# Side chains at the interface of a minibinder and a DUF3846 protein

The target is a DUF3846 domain-containing protein from Eubacteriales.

Target sequence: MKVLVVRPMEMPEVQEIDHTLSAMQELVGGTIQAVYPFDDPVALIANDEGKLLGLPWNRALTDDHGVPYDIVCGTFFVAGLKEDDFASLTEQQIEKYKDKYSNEMILSVPKQPEAHKKPMKKEKHEHER

Starting minibinder: GLTPREEMQLVVAENADVLGRVARAIDEMGGPGPEYHVMLTLRRVPYRDPESGEIRERAGLAEARPNTPEELARLRR

Predicted structure:
């Protein structure tokens, strides 16, 4: 099954995966959730507990005006829909969603810890012993 | 060619000054959590592939902005 894989801080990538629950769960790193944010016959498949597990922010879901209304955490993939099942993306769908997820990204930057600004005084006292 | 990760690493490295300024602006506004989140809009830019010598396309930075407090509240639901 040909899908578009989107990993945090990476460009989208086409990948062939087995059409099994096990392969899908391995790809997202846990229990899957399917969402349908597009008008096309495709699904976005992500980790069902991605926010609870604290997985890194990946991409936003946006409304028709480009305004973010949700965040997808961790690796997700886009798959086609056929006869009430997941299916390979068509070449046209691959082009469309590869372009979409190549145009926007979220960069997560760690905050500086407070201890970085001032050395710990206890450390110096222990050193003098 | 560039891997999906390498392509984005290049975007971050080339724009470190701009991204650093946006991150400091977010820090000055405050906010919860261990990380800042910067929304990036990307574009395609030409580059010379060192392996083939041909002009290819890669991601480049078009815009970087902080999330607003309202957006952060919606996105964390």
């Amino acid at each position: 099954m040909k899908v578009l894989v989107v990993r945090p801080m990476e460009m989208p990538e086409v990948q062939e995966i087995d059409h099994t629950l096990s392969a899908m769960q391995e790809l997202v790193g846990g229990t899957i959730q399917a969402v349908y944010p597009f008008d096309d016959p495709v699904a976005l498949i992500a980790n069902d507990e991605g926010k609870l597990l604290g997985l890194p922010w990946n991409r936003a879901l946006t409304d028709d005006h480009g305004v973010p209304y949700d965040i997808v955490c961790g690796t997700f993939f886009v798959a086609g829909l056929k006869e009430d099942d997941f299916a390979s993306l068509t070449e046209q769908q691959i082009e469309k969603y590869k372009d979409k997820y190549s145009n926007e990204m979220i960069l997560s930057v760690p905050k500086q810890p407070e201890a970085h600004k001032k050395p710990m005084k206890k450390e110096k006292h222990e050193h003098e012993r | 060619g560039l891997t999906p990760r390498e392509e984005m690493q290049l975007v971050v490295a080339e724009n470190a000054d701009v991204l650093g300024r946006v991150a400091r602006a977010i820090d000055e506004m405050g906010g919860p959590g261990p990380e800042y989140h910067v929304m990036l809009t990307l574009r395609r830019v030409p580059y010379r592939d060192p392996e083939s010598g041909e002009i290819r396309e890669r991601a480049g930075l078009a815009e970087a902005r902080p999330n607003t407090p309202e957006e952060l509240a919606r996105l964390r639901r």

Every structure and binding outcome here is a computed prediction, and none comes from an assay.

## The first helix, first strand and chain ends

The first variant combines E7I and R77Q. Binder Glu7, in the first helix, rests against target Met11, while the binder's terminal Arg77 grazes target Tyr69. Compared with the starting design, our baseline, the pair is predicted to be damaging. Ile7 keeps its predecessor's contact and Gln77 finds no steady partner, which does little to explain the result or single out either mutation.

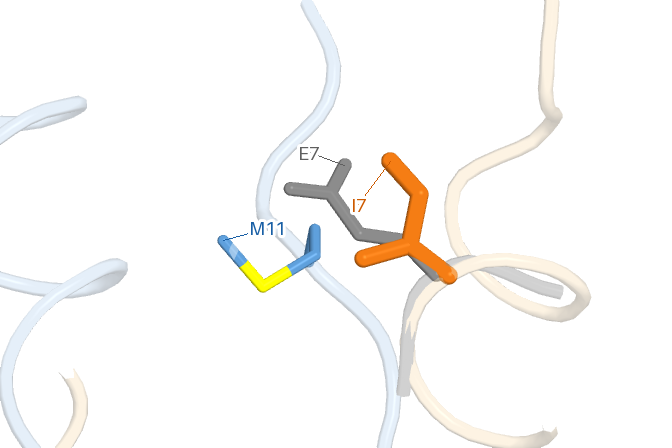
E7I beside target Met11, with the old side chain in gray, the new one in orange and the target in blue. In every panel, a dashed line is a polar contact in that particular model; a bond that most other predictions lack is treated as absent in the text.

E35H changes a glutamate in the binder's first strand that lies against target Val109. It is predicted to be tolerated, and the baseline stays. His35 also reaches target Ser108 and Pro110, so a wider footprint need not bring a gain.

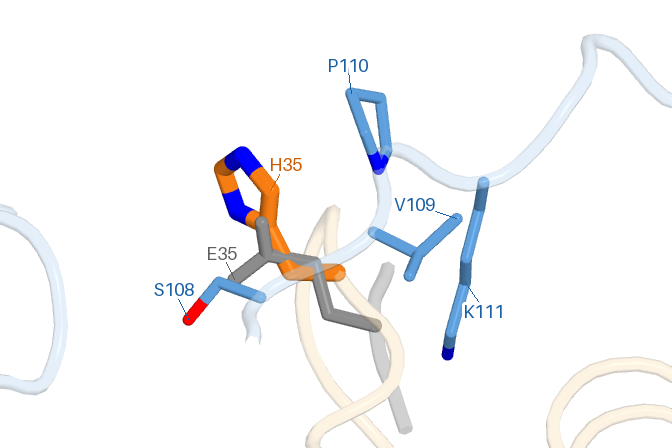
E35H with target Ser108, Val109, Pro110 and Lys111.

P34W replaces a loop proline whose backbone hydrogen-bonds to that of target Lys111. Predicted affinity is about the same. The bond survives, presumably because it needs no particular side chain, although binder Glu35 loses its packing against target Val109.

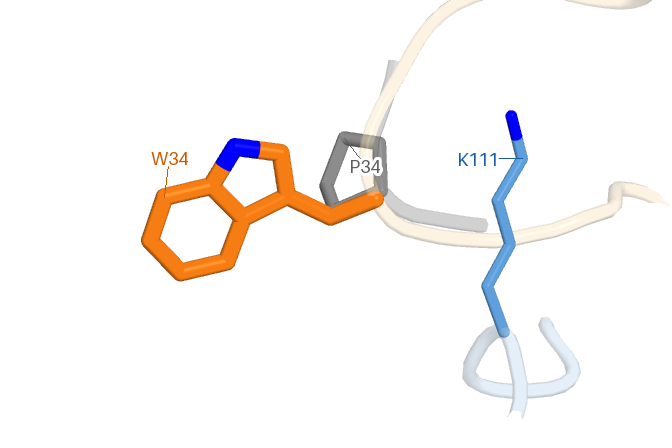
P34W next to target Lys111.

E7R and R65I alter the glutamate beside target Met11 and a second-strand arginine that skims target Pro68. The modelled interface deteriorates sharply. Arg7 adds a hydrogen bond to the backbone of target Pro12, and Ile65 meets target Trp57 and Ile106. Other contacts form too, but binder Glu35, Met39 and Ala59 part from target Val109, Ile106 and Met11, respectively. The local gains may come at the expense of the overall fit.

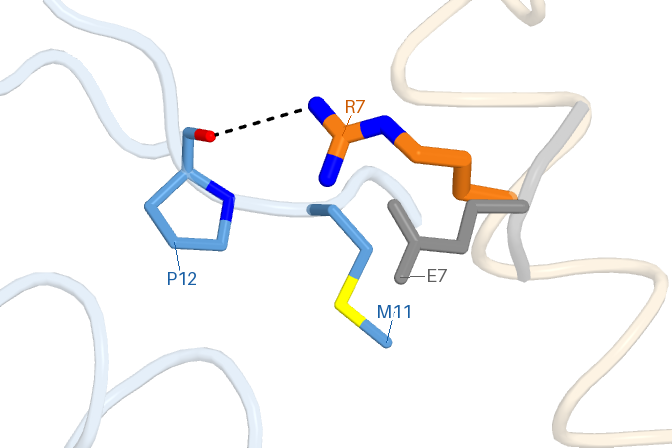
E7R with target Met11 and Pro12.

R77M changes only the terminal arginine near target Tyr69. The calculation shows no clear preference. Met77 just brushes target Lys51, and elsewhere binder Asp27 forms a salt bridge with target Lys117. This end of the binder probably contributes little.

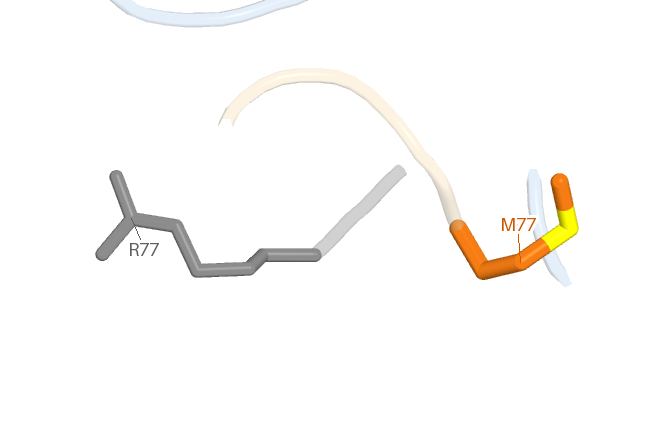
R77M, with the old binder laid onto the new pose and no target residue close enough to draw.

P4K replaces a first-helix proline that touches target Met11 and Glu13 and shares a backbone hydrogen bond with the former. The mutation is predicted to be tolerated. Lys4 preserves these contacts, which may be why, although binder Ala59 leaves target Met11. The new positive charge forms no salt bridge.

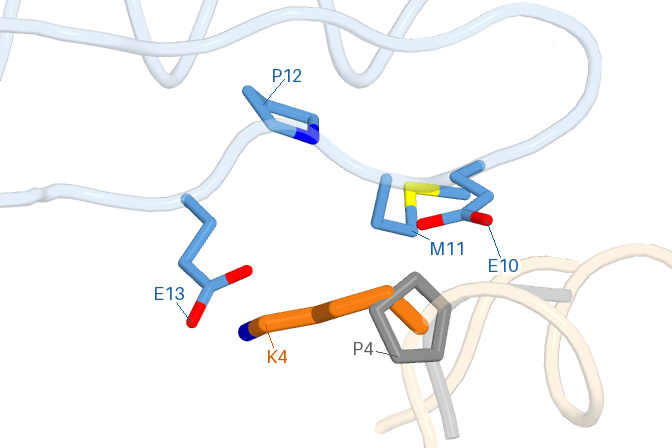
P4K among target Glu10, Met11, Pro12 and Glu13.

## The two helices and the strand pairing

E71L acts on the binder's second helix, where the glutamate makes only glancing contact with target Pro68. Predicted affinity hardly moves. Leu71 settles against target Ile71, but binder Leu75 loses target Pro68 and Asp70, so the changes may cancel.

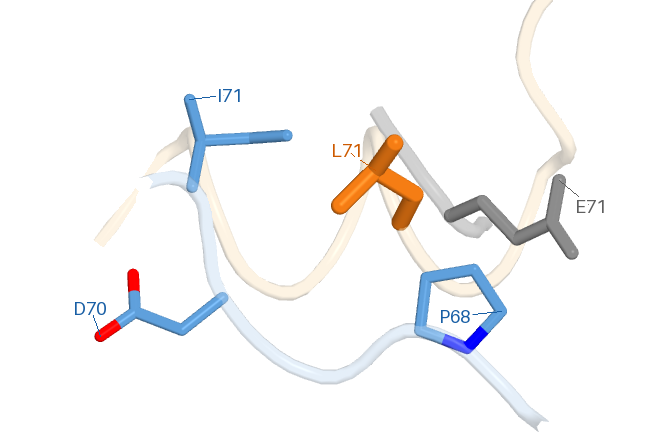
E71L with target Pro68, Asp70 and Ile71.

P4I returns to the proline against target Met11 and Glu13. The calculation rates it level with the baseline. Ile4 lacks the backbone bond but also reaches target Glu10. Binder Met8 and Ala59 lose target Met11, while binder Leu40 gains target Met9, suggesting that this patch accepts some repacking.

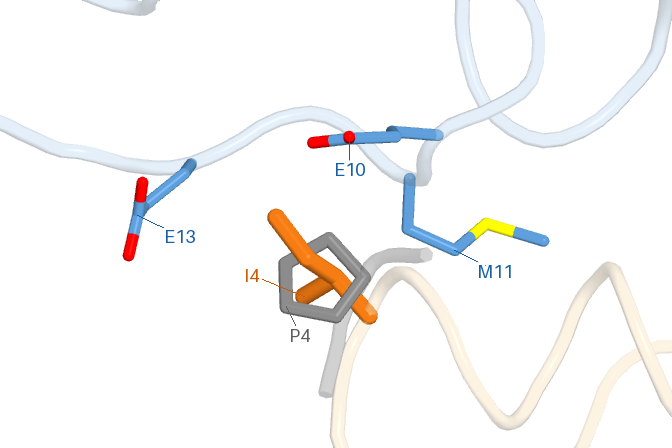
P4I beside target Glu10, Met11 and Glu13.

The next variant pairs L42Y with R74M. Binder Leu42, in the first strand, contacts target Asn103 and hydrogen-bonds to it backbone to backbone; binder Arg74, in the second helix, skirts target Val67, Pro68 and Tyr69. The pair is strongly disfavored by the calculation. No reliable binding arrangement emerges, so new contacts cannot be read. Tyrosine might crowd the strand pairing, but either mutation could be responsible.

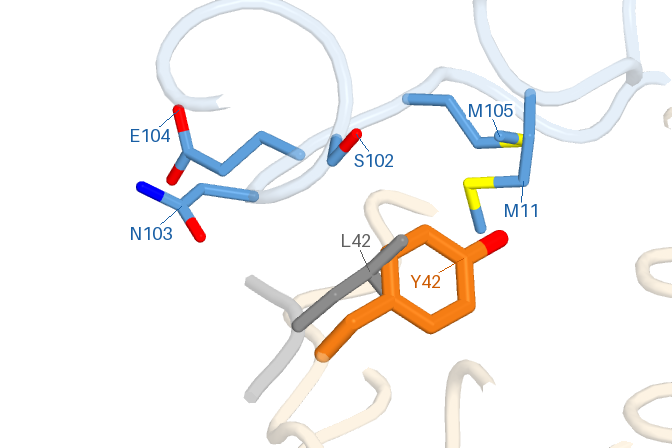
L42Y with target Met11, Ser102, Asn103, Glu104 and Met105.

H37N changes a first-strand histidine that leans on target Trp57 and hydrogen-bonds to target Ser108. The variant is predicted to bind more tightly and replaces the starting design as the baseline. Asn37 retains both interactions and adds target Ile106. Its compact amide plausibly fits these surroundings while still supplying a polar partner for the serine.

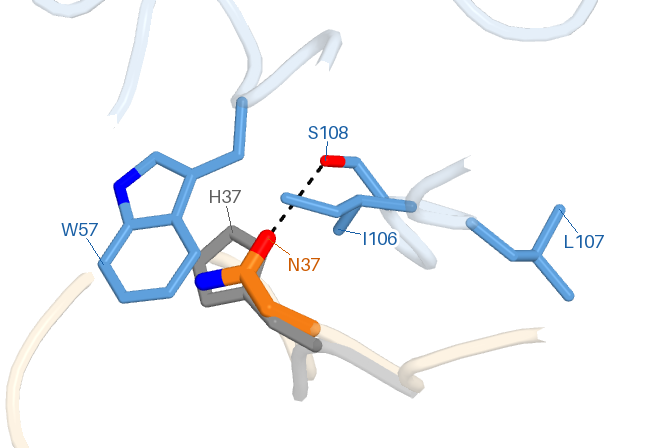
H37N with target Trp57, Ile106, Leu107 and Ser108.

P4S and E7Y together alter first-helix residues that touch target Met11, the proline also touching target Glu13. Predicted affinity decreases greatly, and the baseline stands. The binder can no longer be placed with confidence, so contacts offer no explanation. Less hydrophobic surface at one position and more bulk at the other may unsettle the helix's fit.

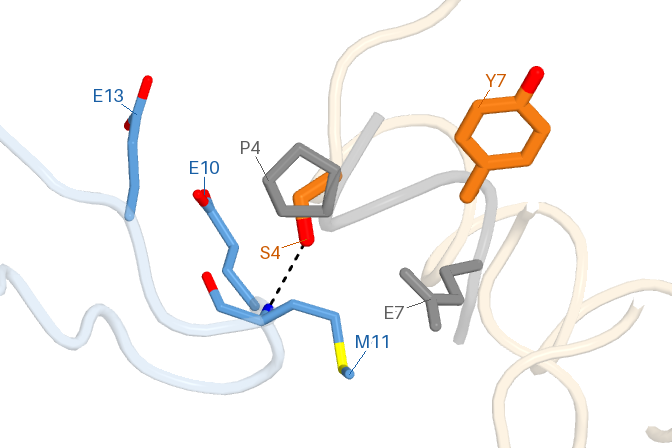
P4S and E7Y near target Glu10, Met11 and Glu13.

E35H now comes with V38I. In this baseline, binder Glu35 lies against target Ser108 and Val109, and binder Val38 pairs its backbone with target Leu107. The modelled interface improves, and both mutations are carried forward. His35 adds target Pro110, while Ile38 keeps the backbone bond and now packs against the same leucine. Since E35H alone is neutral on the earlier baseline, isoleucine's extra hydrophobic reach is the likelier cause, though it is not tested separately.

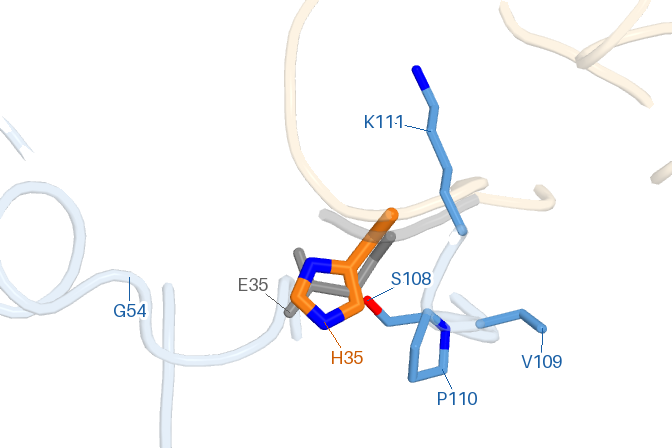
E35H with target Gly54, Ser108, Val109, Pro110 and Lys111.

## The loops and surrounding contacts

N67F replaces a loop asparagine at the fringe of target Trp57. It is predicted to be advantageous and joins the baseline. Phe67 nestles among target Trp57, Pro68, Ile71 and Ile106. Covering this nonpolar patch with an aromatic ring probably outweighs the packing lost between binder His35 and target Ser108, and between binder Met39 and target Ile106.

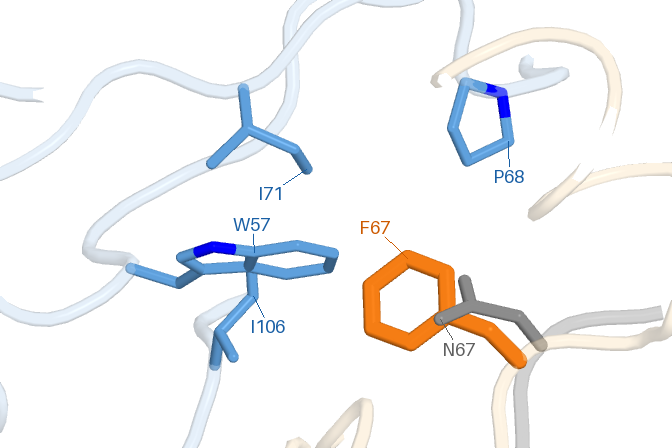
N67F with target Trp57, Pro68, Ile71 and Ile106.

R5V removes a first-helix arginine that lies along target Glu10 and forms a salt bridge with it. Predicted affinity is essentially unchanged, so the baseline stays. Val5 keeps the packing without the charge pair, which suggests that this bridge is worth little, as is common where water competes.

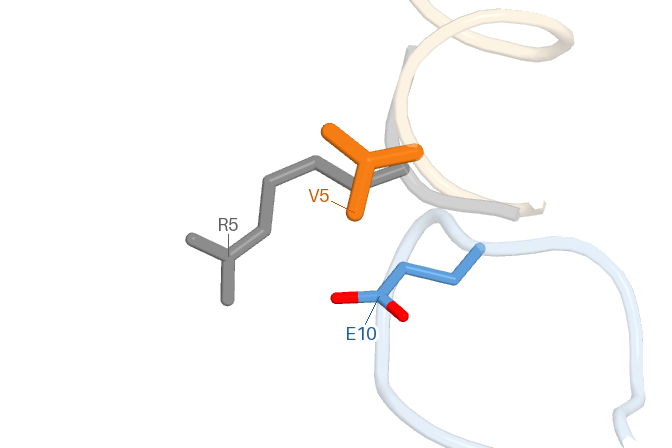
R5V beside target Glu10.

Y36W and L75V change separate regions. Binder Tyr36 pairs its backbone with target Val109 and rests on target Lys111; binder Leu75 covers target Trp57 and Pro68 through Ile71. The combination is predicted to be tolerated but is not kept. Trp36 adds packing against target Val109 and Pro110, and binder Asp27 forms a salt bridge with target Lys111. The shorter Val75 loses target Trp57, which binder Leu72 picks up. Gains and losses may balance.

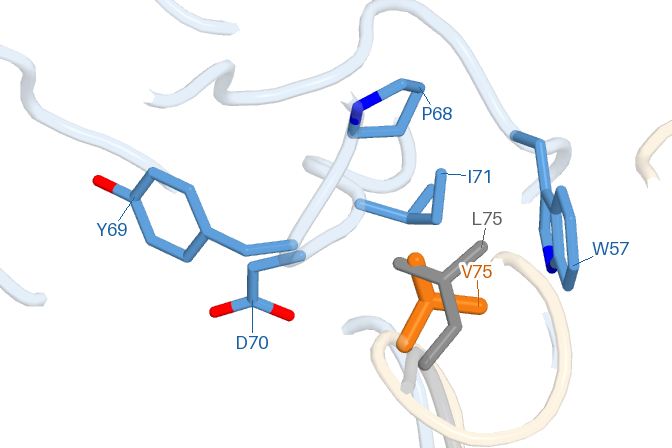
L75V with target Trp57, Pro68, Tyr69, Asp70 and Ile71.

E7I is next paired with P32W, changing the glutamate against target Met11 and a loop proline that grazes target Lys111. The modelled interface neither improves nor deteriorates. Both new residues repeat the old contacts, and isoleucine appears acceptable at binder position 7 in this setting.

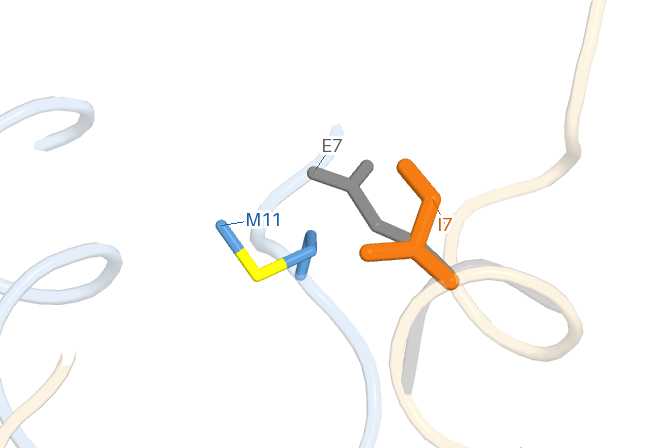
E7I next to target Met11.

V12L and H35Y enlarge a first-helix valine that scarcely reaches target Met9 and Leu107, and the histidine against target Val109 and Pro110. The variant is predicted to bind about as tightly as the baseline, which stays. Leu12 firms up both contacts, and Tyr35 adds target Pro56 and Ser108. The contacts do not explain why this yields no gain.

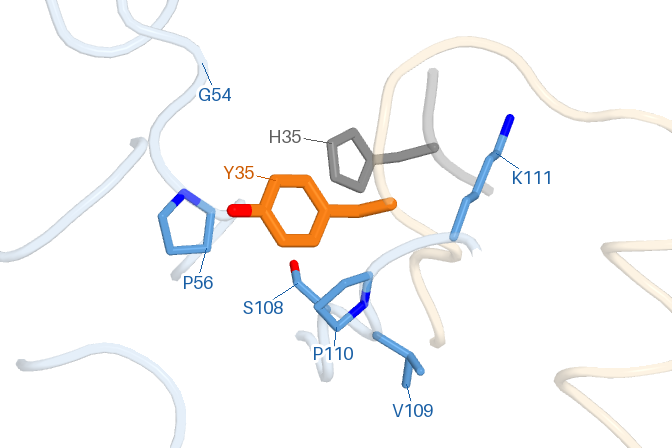
H35Y with target Gly54, Pro56 and Ser108 through Lys111.

G31D accompanies N37H, which restores the starting histidine. Binder Gly31, in a loop, hydrogen-bonds through its backbone to target Lys111; binder Asn37 touches target Trp57 and Ile106 and bonds to target Ser108. Predicted affinity increases, and both mutations are kept. Asp31 adds a salt bridge to the lysine. His37 gives up target Ile106, which binder Met39 regains. Elsewhere, binder Leu72 reaches target Trp57, binder Arg74 trades a salt bridge with target Asp63 for a bond to the backbone of target Pro68, and binder Phe67 and Glu71 shed some packing. The new charge pair is a plausible cause, given the earlier preference for Asn37, but neither mutation is isolated here.

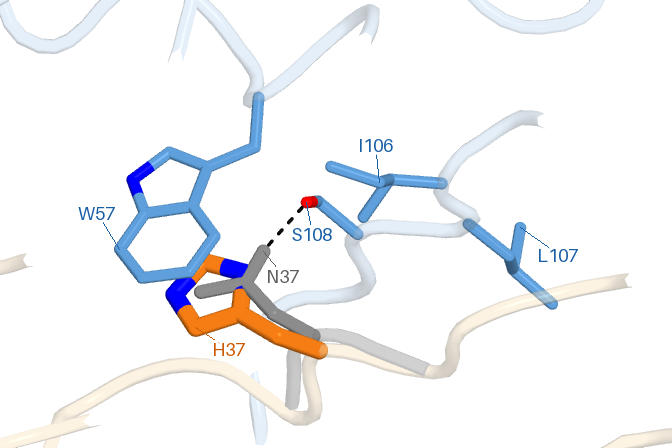
N37H with target Trp57, Ile106, Leu107 and Ser108.

## The whole interface

This last variant is the best overall. It differs from the start by G31D, E35H, V38I and N67F, and is predicted to bind far more tightly, with a confidently modelled interface.

Final minibinder: GLTPREEMQLVVAENADVLGRVARAIDEMGDPGPHYHIMLTLRRVPYRDPESGEIRERAGLAEARPFTPEELARLRR

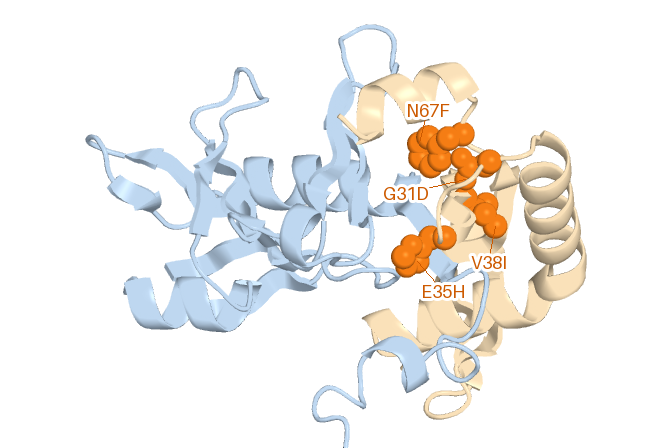
The final complex, with the target pale blue, the binder pale orange and side chains that differ from the start as orange spheres.

The predictions favor a binder strand whose positions 36, 38, 40 and 42 pair with the backbone of target Val109, Leu107, Met105 and Asn103, with aliphatic side chains such as Ile38, Leu40 and Leu42 packing alongside. Binder position 37 suits histidine or asparagine, either of which bonds to target Ser108. Around the strand, they favor an aromatic ring at binder position 67 against target Trp57 and Ile106, and probably an acid at position 31 facing target Lys111. Hydrophobic binder Met8 and Leu75 cover the patches around target Met11 and Pro68, respectively.

Binder positions 4, 5, 34, 35, 71 and 77 accept the single mutations tried without predicted benefit. The combinations to avoid, by these calculations, are E7R with R65I, L42Y with R74M, P4S with E7Y and, less severely, E7I with R77Q. Added contacts are best weighed against those they displace.